Design review of a minibinder against LSm3

The starting design was a 93-residue minibinder modelled against the eukaryotic U6 snRNA-associated Sm-like protein LSm3.

Target sequence: MVDNVDPQQTTNTIEEPLDLFRLSLDEQIYVKMRNDRELRGRLHAYDQHLNIILGNVEETIYKSTKRNIPMLFVQGDGVVLVALH

Starting design: SVSIEDFIFVPVVLSNGEVIPFFVKKELADEAVKEIIREYPDAVGLRMYEFEDPKKIKPLEVSINPKTGKEVEYSEEEQIEFLKELLERKRQQ

A model of the two together, with the target as the first chain:
């Protein structure tokens, strides 16, 4: 019997940073992209490469120009910072 | 391509006890930490963690008091307990 019990369930290691993304599904998050694009939107989906789908997005460009986007695909390559409020 | 291992995990503790989890690109970590400190002047603690593999996290040796900019030392046990409490709070939302 080989049970692939995940050692990440031990008290000595924490696998939970990706769990923070999972637990933030359908919540408002903040994403800063290159070129001073700031995004606030509801987290619909993500993957381990930080490709992210956001809904009801407020995009702020250069801290001044604002627009609203119903659904936005965020490519992980361009992500500088994510805040999971 | 990018992966979560290209980021550091930076939970920021605010004066009211709230913790904001930040994920910051490693190559820009110094600049991002400075920006976080500017944007959150009521921050009272800032910790930094890196990923060792896709599912494992370990503390960096540097944590910062954002009020002074000086390094704060936490034991590995304190850092892991902090992470467990953070995740438990999030699961209870």
């Amino acid at each position: 019997m080989v049970d692939n019990v995940d050692p990440q369930q031990t008290t000595n290691t924490i696998e939970e940073p990706l769990d923070l993304f999972r637990l933030s599904l359908d919540e408002q998050i903040y994403v800063k992209m290159r070129n001073d694009r700031e995004l606030r939107g509801r987290l619909h989906a993500y993957d381990q490469h930080l490709n992210i789908i956001l809904g009801n997005v407020e995009e702020t460009i250069y801290k001044s120009t604002k627009r609203n986007i119903p659904m936005l695909f965020v490519q992980g390559d361009g992500v500088v910072l994510v805040a999971l409020h | 391509s990018v992966s979560i291992e290209d980021f550091i995990f930076v939970p920021v503790v605010l004066s009211n006890g709230e913790v904001i989890p930040f994920f910051v690109k490693k190559e820009l970590a110094d600049e991002a930490v400075k920006e976080i400190i500017r944007e959150y002047p009521d921050a009272v603690g800032l910790r930094m963690y890196e990923f060792e593999d896709p599912k494992k996290i370990k503390p960096l040796e540097v944590s910062i008091n954002p009020k002074t900019g000086k390094e704060v030392e936490y034991s590995e046990e304190e850092q892991i307990e902090f992470l467990k409490e953070l995740l438990e709070r999030k699961r209870q939302q």

The binder's second strand paired with the target's V80 to L84 stretch through backbone hydrogen bonds from P21, F23 and K25. Binder I4 and F7 lay against target L50, while its fourth strand and second helix covered the target's N-terminal loop and helix. All complexes here were modelled, and the binding outcomes are predictions drawn from them, not measurements. Residues are the binder's unless assigned to the target.

Mutant 1 combined S1Y, I20L, V24E and E39R. On the pairing strand, I20 had rested on target H85 and V24 on target L81, while S1 and E39 only grazed the target. With these edits in place, predicted engagement was far worse than for the starting design. No reliable pose emerged. Placing a charge against target L81 was a plausible cause, though it was not tested alone.

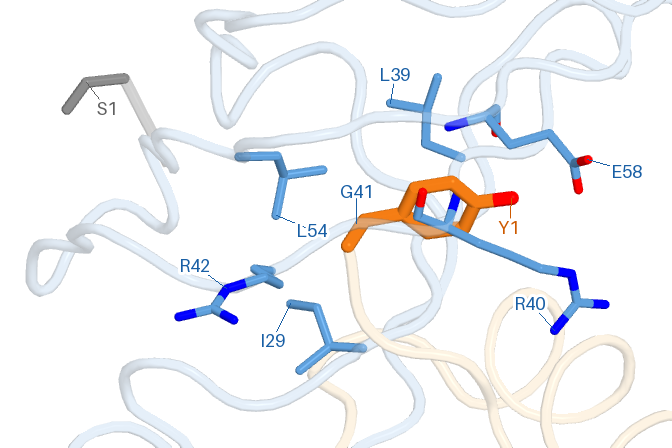
S1Y, with the mutant laid onto the earlier pose, showing the old side chain in gray, the new in orange and target residues including L39, R40 and R42 in blue. The close-ups each come from a single predicted structure, whose polar contacts are dashed; a bond that most other predictions lack is treated as absent in the text.

Mutant 2 carried F23A and K90V. F23 had packed against target F21 and L84 from the pairing strand, and K90 against target L20 and L23 from the second helix. Relative to the working design, the pair seemed to strongly disfavor complex formation. The model could not place the binder with confidence. Both edits shortened side chains lying on hydrophobic surface, and losing the ring probably cost more.

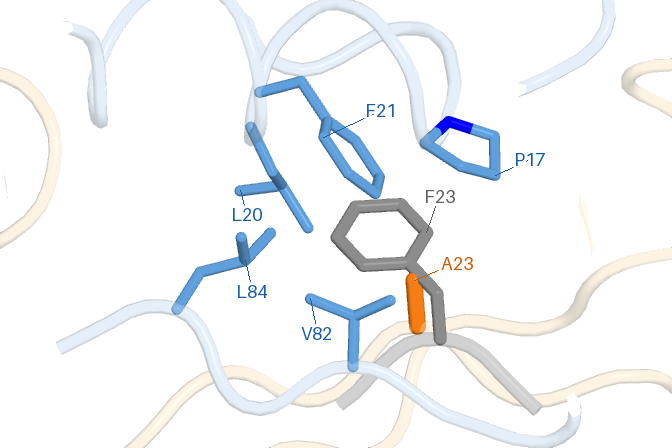
F23A beside target P17, L20, F21, V82 and L84.

Mutant 3 made the single edit F7T in the first strand, where the ring had covered target L50 and V79. Next to the working design, it was predicted to bind worse. T7 scarcely reached target L50 and lost target V79. A small, partly polar side chain apparently could not fill this greasy site.

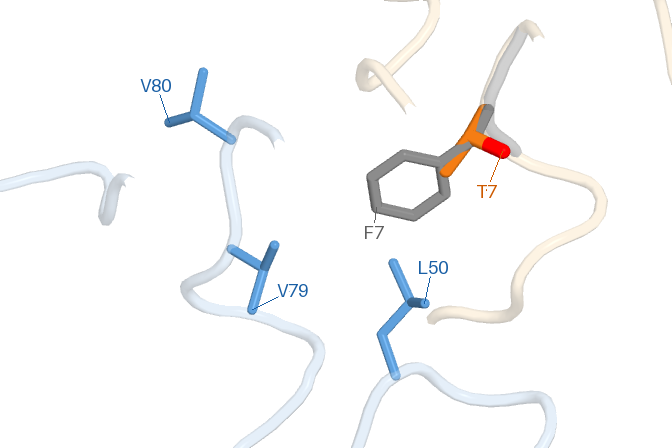
F7T with target L50, V79 and V80.

Mutant 4 brought together F7L, K55E, I57L and L87V. F7 had covered target L50 and V79, K55 had brushed the target's N-terminal loop, I57 had hydrogen-bonded to target I14, and L87 had touched target E16 and L20. Per the model, binding moved sharply downward. L7 kept only target L50, E55 sat near the like-charged target E16, L57 lost its backbone bond, and V87 shifted to target L23. I4 also lost its bond to target Q48. Several small failures may have added up.

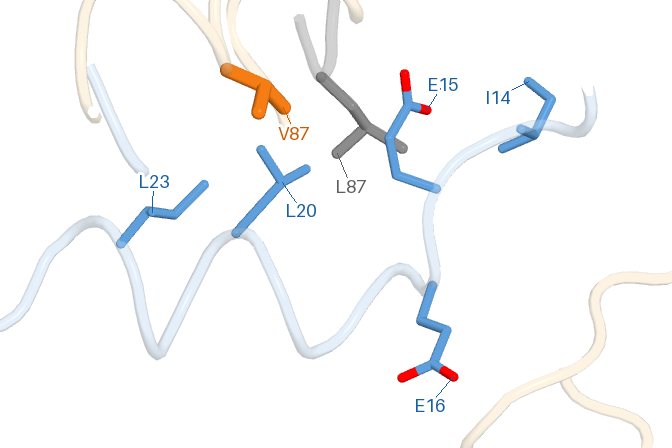
L87V near target I14, E15, E16, L20 and L23.

Mutant 5 introduced K25L at the end of the pairing strand. The lysine had bonded to the backbone of target V80 and packed against it, close to the positive target R34. The edit pushed predicted binding upward and was carried forward. L25 kept both interactions with target V80, so relief of charge repulsion was the likely gain. Some contacts with target N12 to I14 were lost without cancelling it.

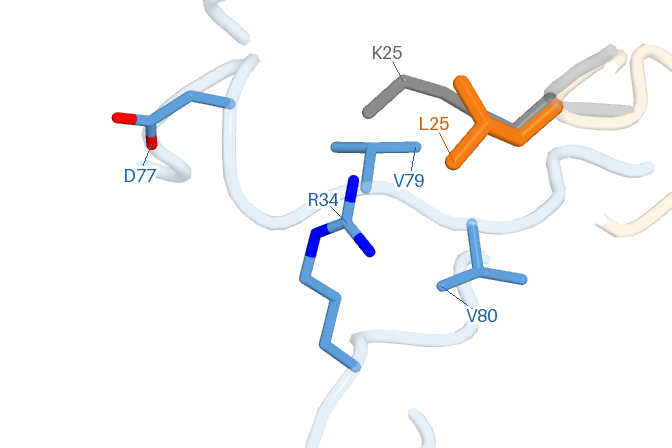
K25L beside target R34, D77, V79 and V80.

Mutant 6 paired F23V with K56P. F23 had nestled among target P17, F21 and L84, while K56, in the fourth strand, had no steady partner. With both in place, the modelled target was engaged worse than by the working design. V23 retained the backbone bond to target V82 but packed only against target F21, and P56 touched target E15. Valine probably left the site underfilled, although proline may also have disturbed its strand.

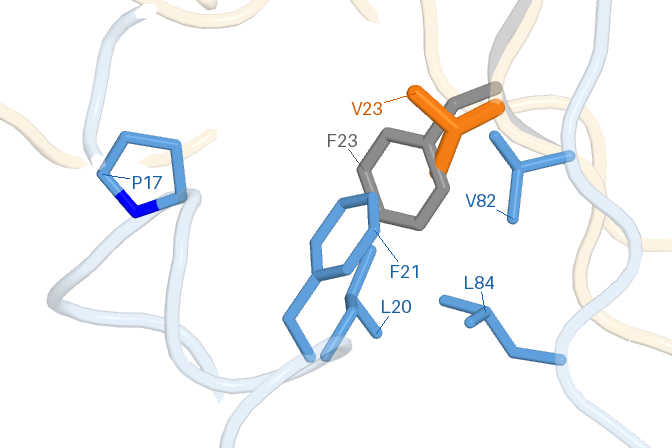
F23V among target P17, L20, F21, V82 and L84.

Mutant 7 tested I4T. This loop residue had touched target L18 and L50 and made a backbone bond with target Q48. In the prediction, the edit disfavored complex formation relative to the working design. T4 held only target L18. Threonine keeps isoleucine's branching but is smaller and more polar, which suggested that hydrophobic bulk anchored this loop.

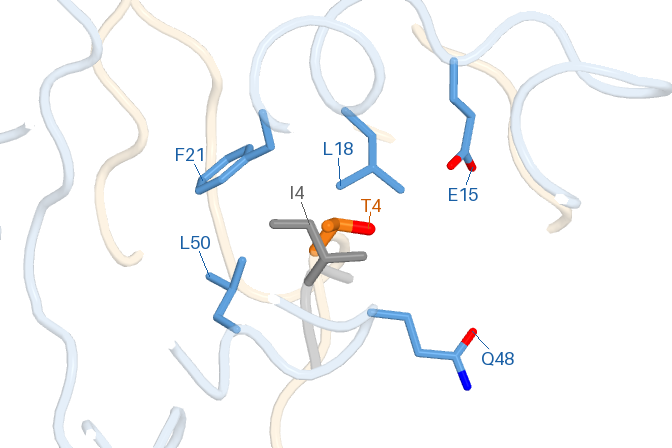
I4T near target L18, F21, Q48 and L50.

Mutant 8 combined I36W in the first helix with F51K in the third strand. I36 had leaned on target L81, and F51 on target P17. This mutant was expected to bind far worse than the working design. It had no dependable pose. Tryptophan may have crowded the strand pairing, or lysine may have spoiled a nonpolar contact or the binder's own core.

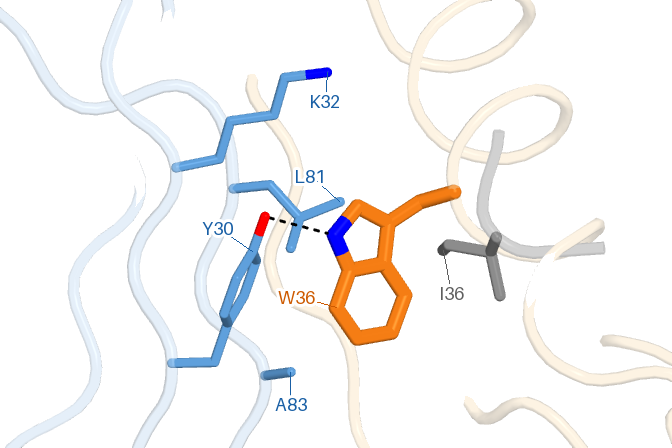
I36W with target Y30, K32, L81 and A83.

Mutant 9 changed the first strand with F7W and F9M. F7 had lain on target L50 and V79, and F9 on target L20. Per the model, binding moved neither up nor down, and the edits were not kept. W7 preserved its partners and added target V80, while M9 still reached target L20. Both sites seemed to accept another large hydrophobic residue without rewarding it.

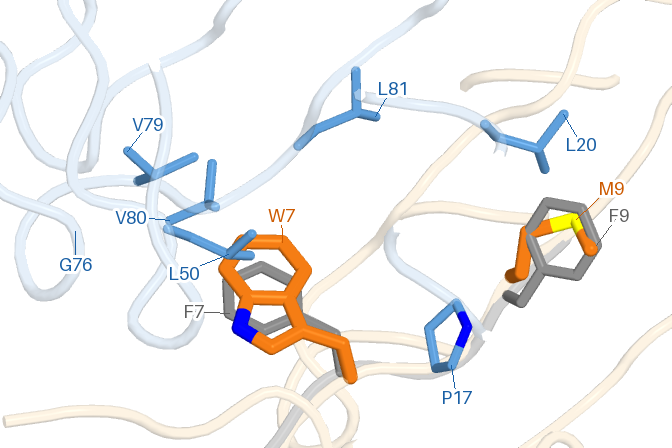
F7W and F9M with target L20, L50, V79 and V80.

Mutant 10 carried F7Y and E27R. F7 had packed on target L50 and V79, and the loop residue E27 had formed a salt bridge with target R34. Together the edits pushed predicted binding downward. Y7 kept its packing and added hydrogen bonds to the backbone of target G76 and V79, whereas R27 faced target R34 with a like charge. The charge reversal was the likelier culprit, echoing the lysine at position 25.

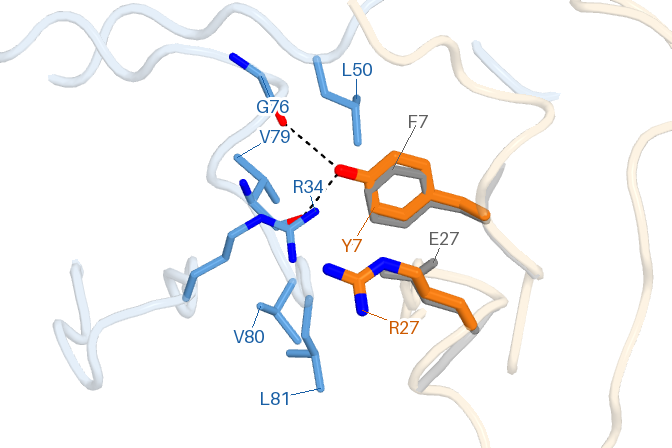
F7Y and E27R near target R34, L50, G76 and V79.

Mutant 11 made F23G alone, removing the ring that sat against target P17, F21 and L84. With glycine in place, modelled engagement was far worse than for the working design. No convincing complex formed. This isolated position 23 as essential in the model, probably because the ring filled a hydrophobic site and glycine also loosened the pairing strand.

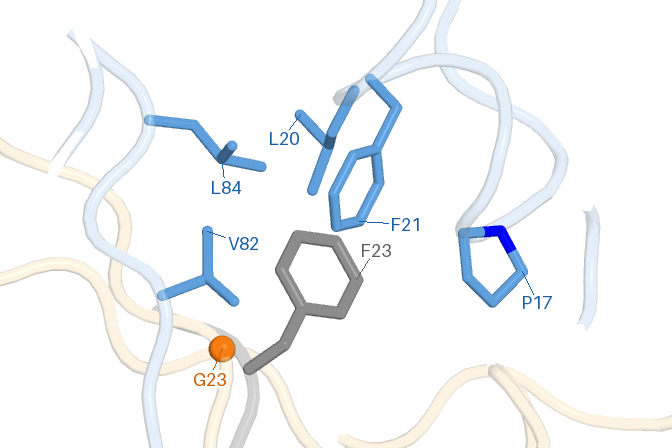
F23G beside target P17, L20, F21, V82 and L84.

Mutant 12 applied L87G to the second helix, where leucine had touched target L20. Relative to the working design, it seemed to leave predicted complex formation unaffected, and it was set aside. G87 only skimmed target I14, but L86 picked up that residue and R91 reached target T11 and N12. The target's N-terminal loop apparently found other partners, making this leucine dispensable.

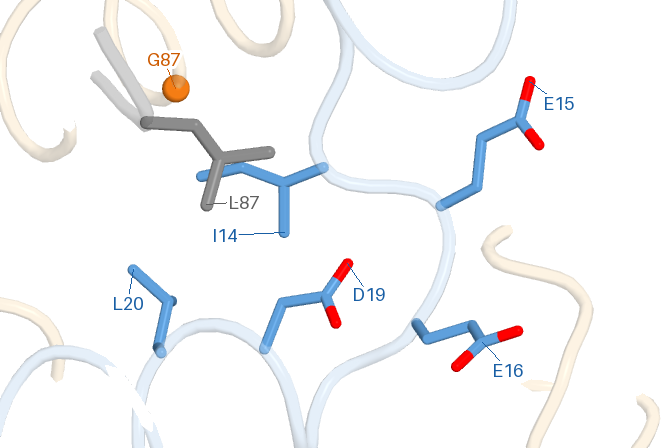
L87G near target I14, E15, E16, D19 and L20.

Mutant 13 paired I4F with L87V. I4 had packed on target L18 and L50 and bonded to target Q48, and L87 had met target L20. The mutant was predicted to bind about as well as the working design and was not adopted. F4 spread across target L18, F21, Q48 and L50 but lost the backbone bond, while V87 touched target E16 and L20. Wider packing may have offset the missing bond.

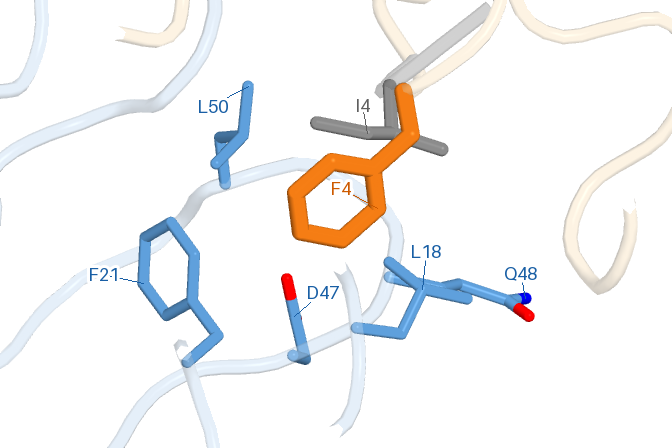
I4F with target L18, F21, Q48 and L50.

Mutant 14 combined F9V, E18M, F23L and K84I. F9 had contacted target L20, F23 had filled its site at target P17, F21 and L84, and E18 and K84 had no lasting contacts. Per the model, binding fell steeply. The binder found no trustworthy pose. Shrinking both aromatic residues beside the target's helix was the likely reason, consistent with the other replacements of F23.

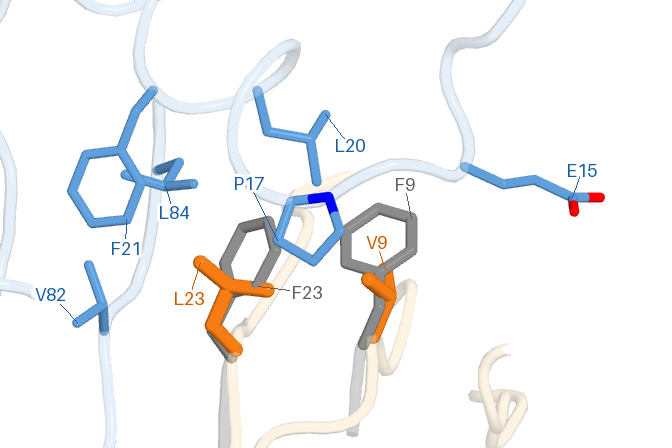
F23L and F9V among target P17, L20, F21 and L84.

Mutant 15 carried L25F and K55R. L25 had packed on and bonded to target V80, and K55 had grazed target E15 and E16. The pair pushed computed binding downward. F25 kept target V80 and also pressed on target R34, whose salt bridge with E27 disappeared, while R55 remained peripheral. The larger ring may have displaced the target's arginine.

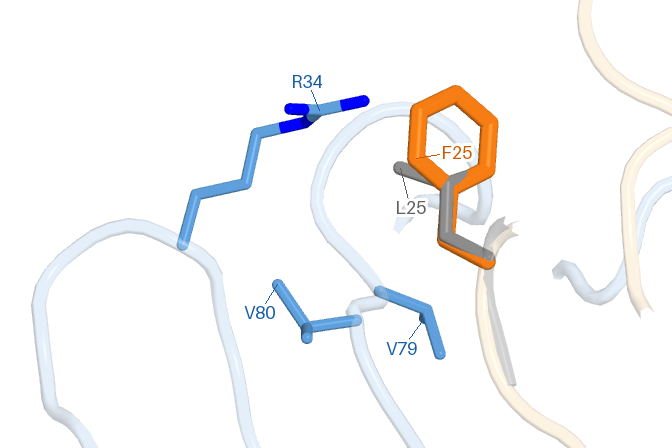
L25F beside target R34, V79 and V80.

Mutant 16 made two loop edits, L28D and K55N. L28 had rested on target V80, and K55 had lightly touched target E15 and E16. With these in place, the target was predicted to be engaged better, and this became the working design. D28 barely reached target V80, N55 skirted target I14 to P17, and P54 gained target Q48. The contacts did not explain the gain well, though an acid near target R34 may have helped.

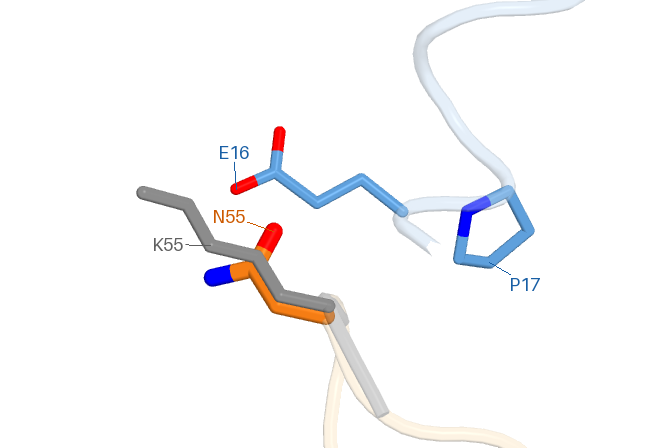
K55N with target E16 and P17.

Mutant 17 brought together F7L, F9L, E35D and Y40F. F7 had covered target L50, V79 and V80, F9 had met target L20, E35 had grazed target K32 and K63, and Y40 had hydrogen-bonded to target H85. The set seemed to strongly disfavor the modelled complex. L7 kept only target L50, L9 held target L20, and F40 lost its bond. New salt bridges from D35 to target K32 and D28 to target R34 did not compensate. Reduced coverage at position 7 was again a suspect.

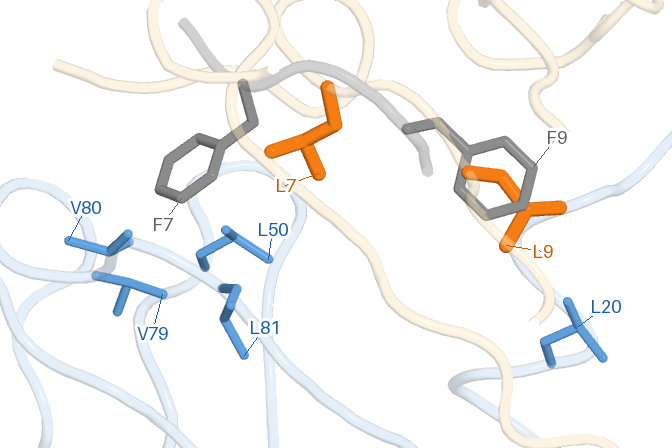
F7L and F9L near target L20, L50, V79 and V80.

Mutant 18 combined A32E, D42N, I57V and L87I. A32 had barely met target L81, D42 had no steady contact, I57 had touched target P17, and L87 target E15 and L20. Next to the working design, it was predicted to bind better, and all four edits were kept. From the first helix, E32 formed a salt bridge with target K32 and packed on target V80 and L81. V57 restored the backbone bond to target I14, I87 touched target L20 and L23, and N42 stayed clear. The salt bridge and restored bond were plausible contributors, though neither was isolated.

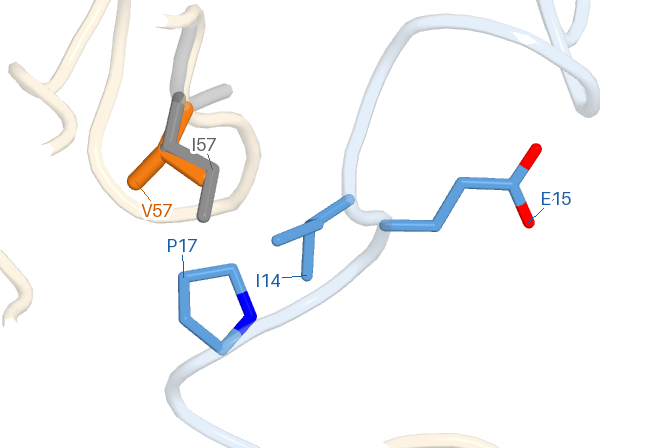
I57V beside target I14, E15 and P17.

Mutant 19 carried Y49F, V57I, I80E and I87L. Y49 and V57 had held target I14, I80 had touched target N12, and I87 target L20 and L23. Per the model, binding moved downward. F49 and E80 had no steady contacts, I57 kept only target P17, and L87 only target L20. The edits together appeared to release the target's N-terminal loop.

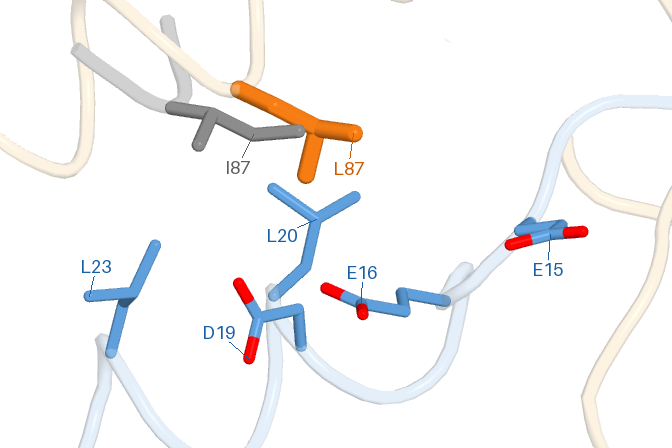
I87L near target E15, E16, D19, L20 and L23.

The best design overall was mutant 18, which carried K25L, L28D, A32E, D42N, K55N, I57V and L87I. It had a confidently modelled interface and was predicted to bind far better than the start.

Final design: SVSIEDFIFVPVVLSNGEVIPFFVLKEDADEEVKEIIREYPNAVGLRMYEFEDPNKVKPLEVSINPKTGKEVEYSEEEQIEFLKELIERKRQQ

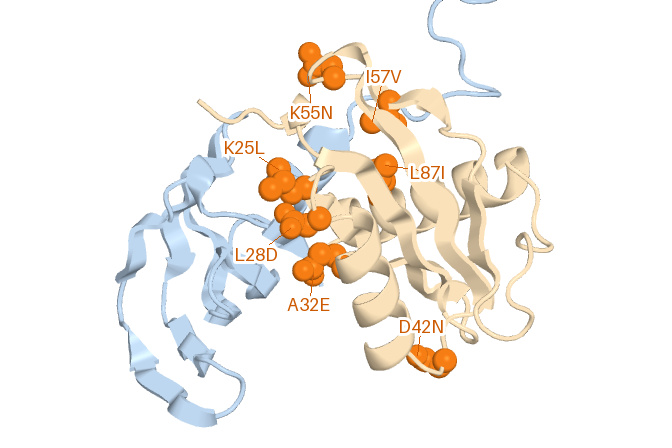
The final complex, with the target pale blue, the binder pale orange and side chains that differ from the start as orange spheres.

The predictions favored a binder strand paired with target V80 to L84 and flanked by hydrophobic anchors. They favored phenylalanine at 23 against target P17, F21 and L84, a large aromatic residue at 7 over target L50 and V79, and a bulky nonpolar residue at 4 by target L18. Near target R34 and K32, they preferred leucine at 25 and acids at 27 and 32. Valine at 57 accompanied a better grip on target I14, while position 87 was forgiving. The changes to avoid were smaller side chains at 4, 7 or 23, positive charge near target R34 and, on less certain evidence, replacing the nonpolar residues at 24, 36 and 51 with charged or oversized ones.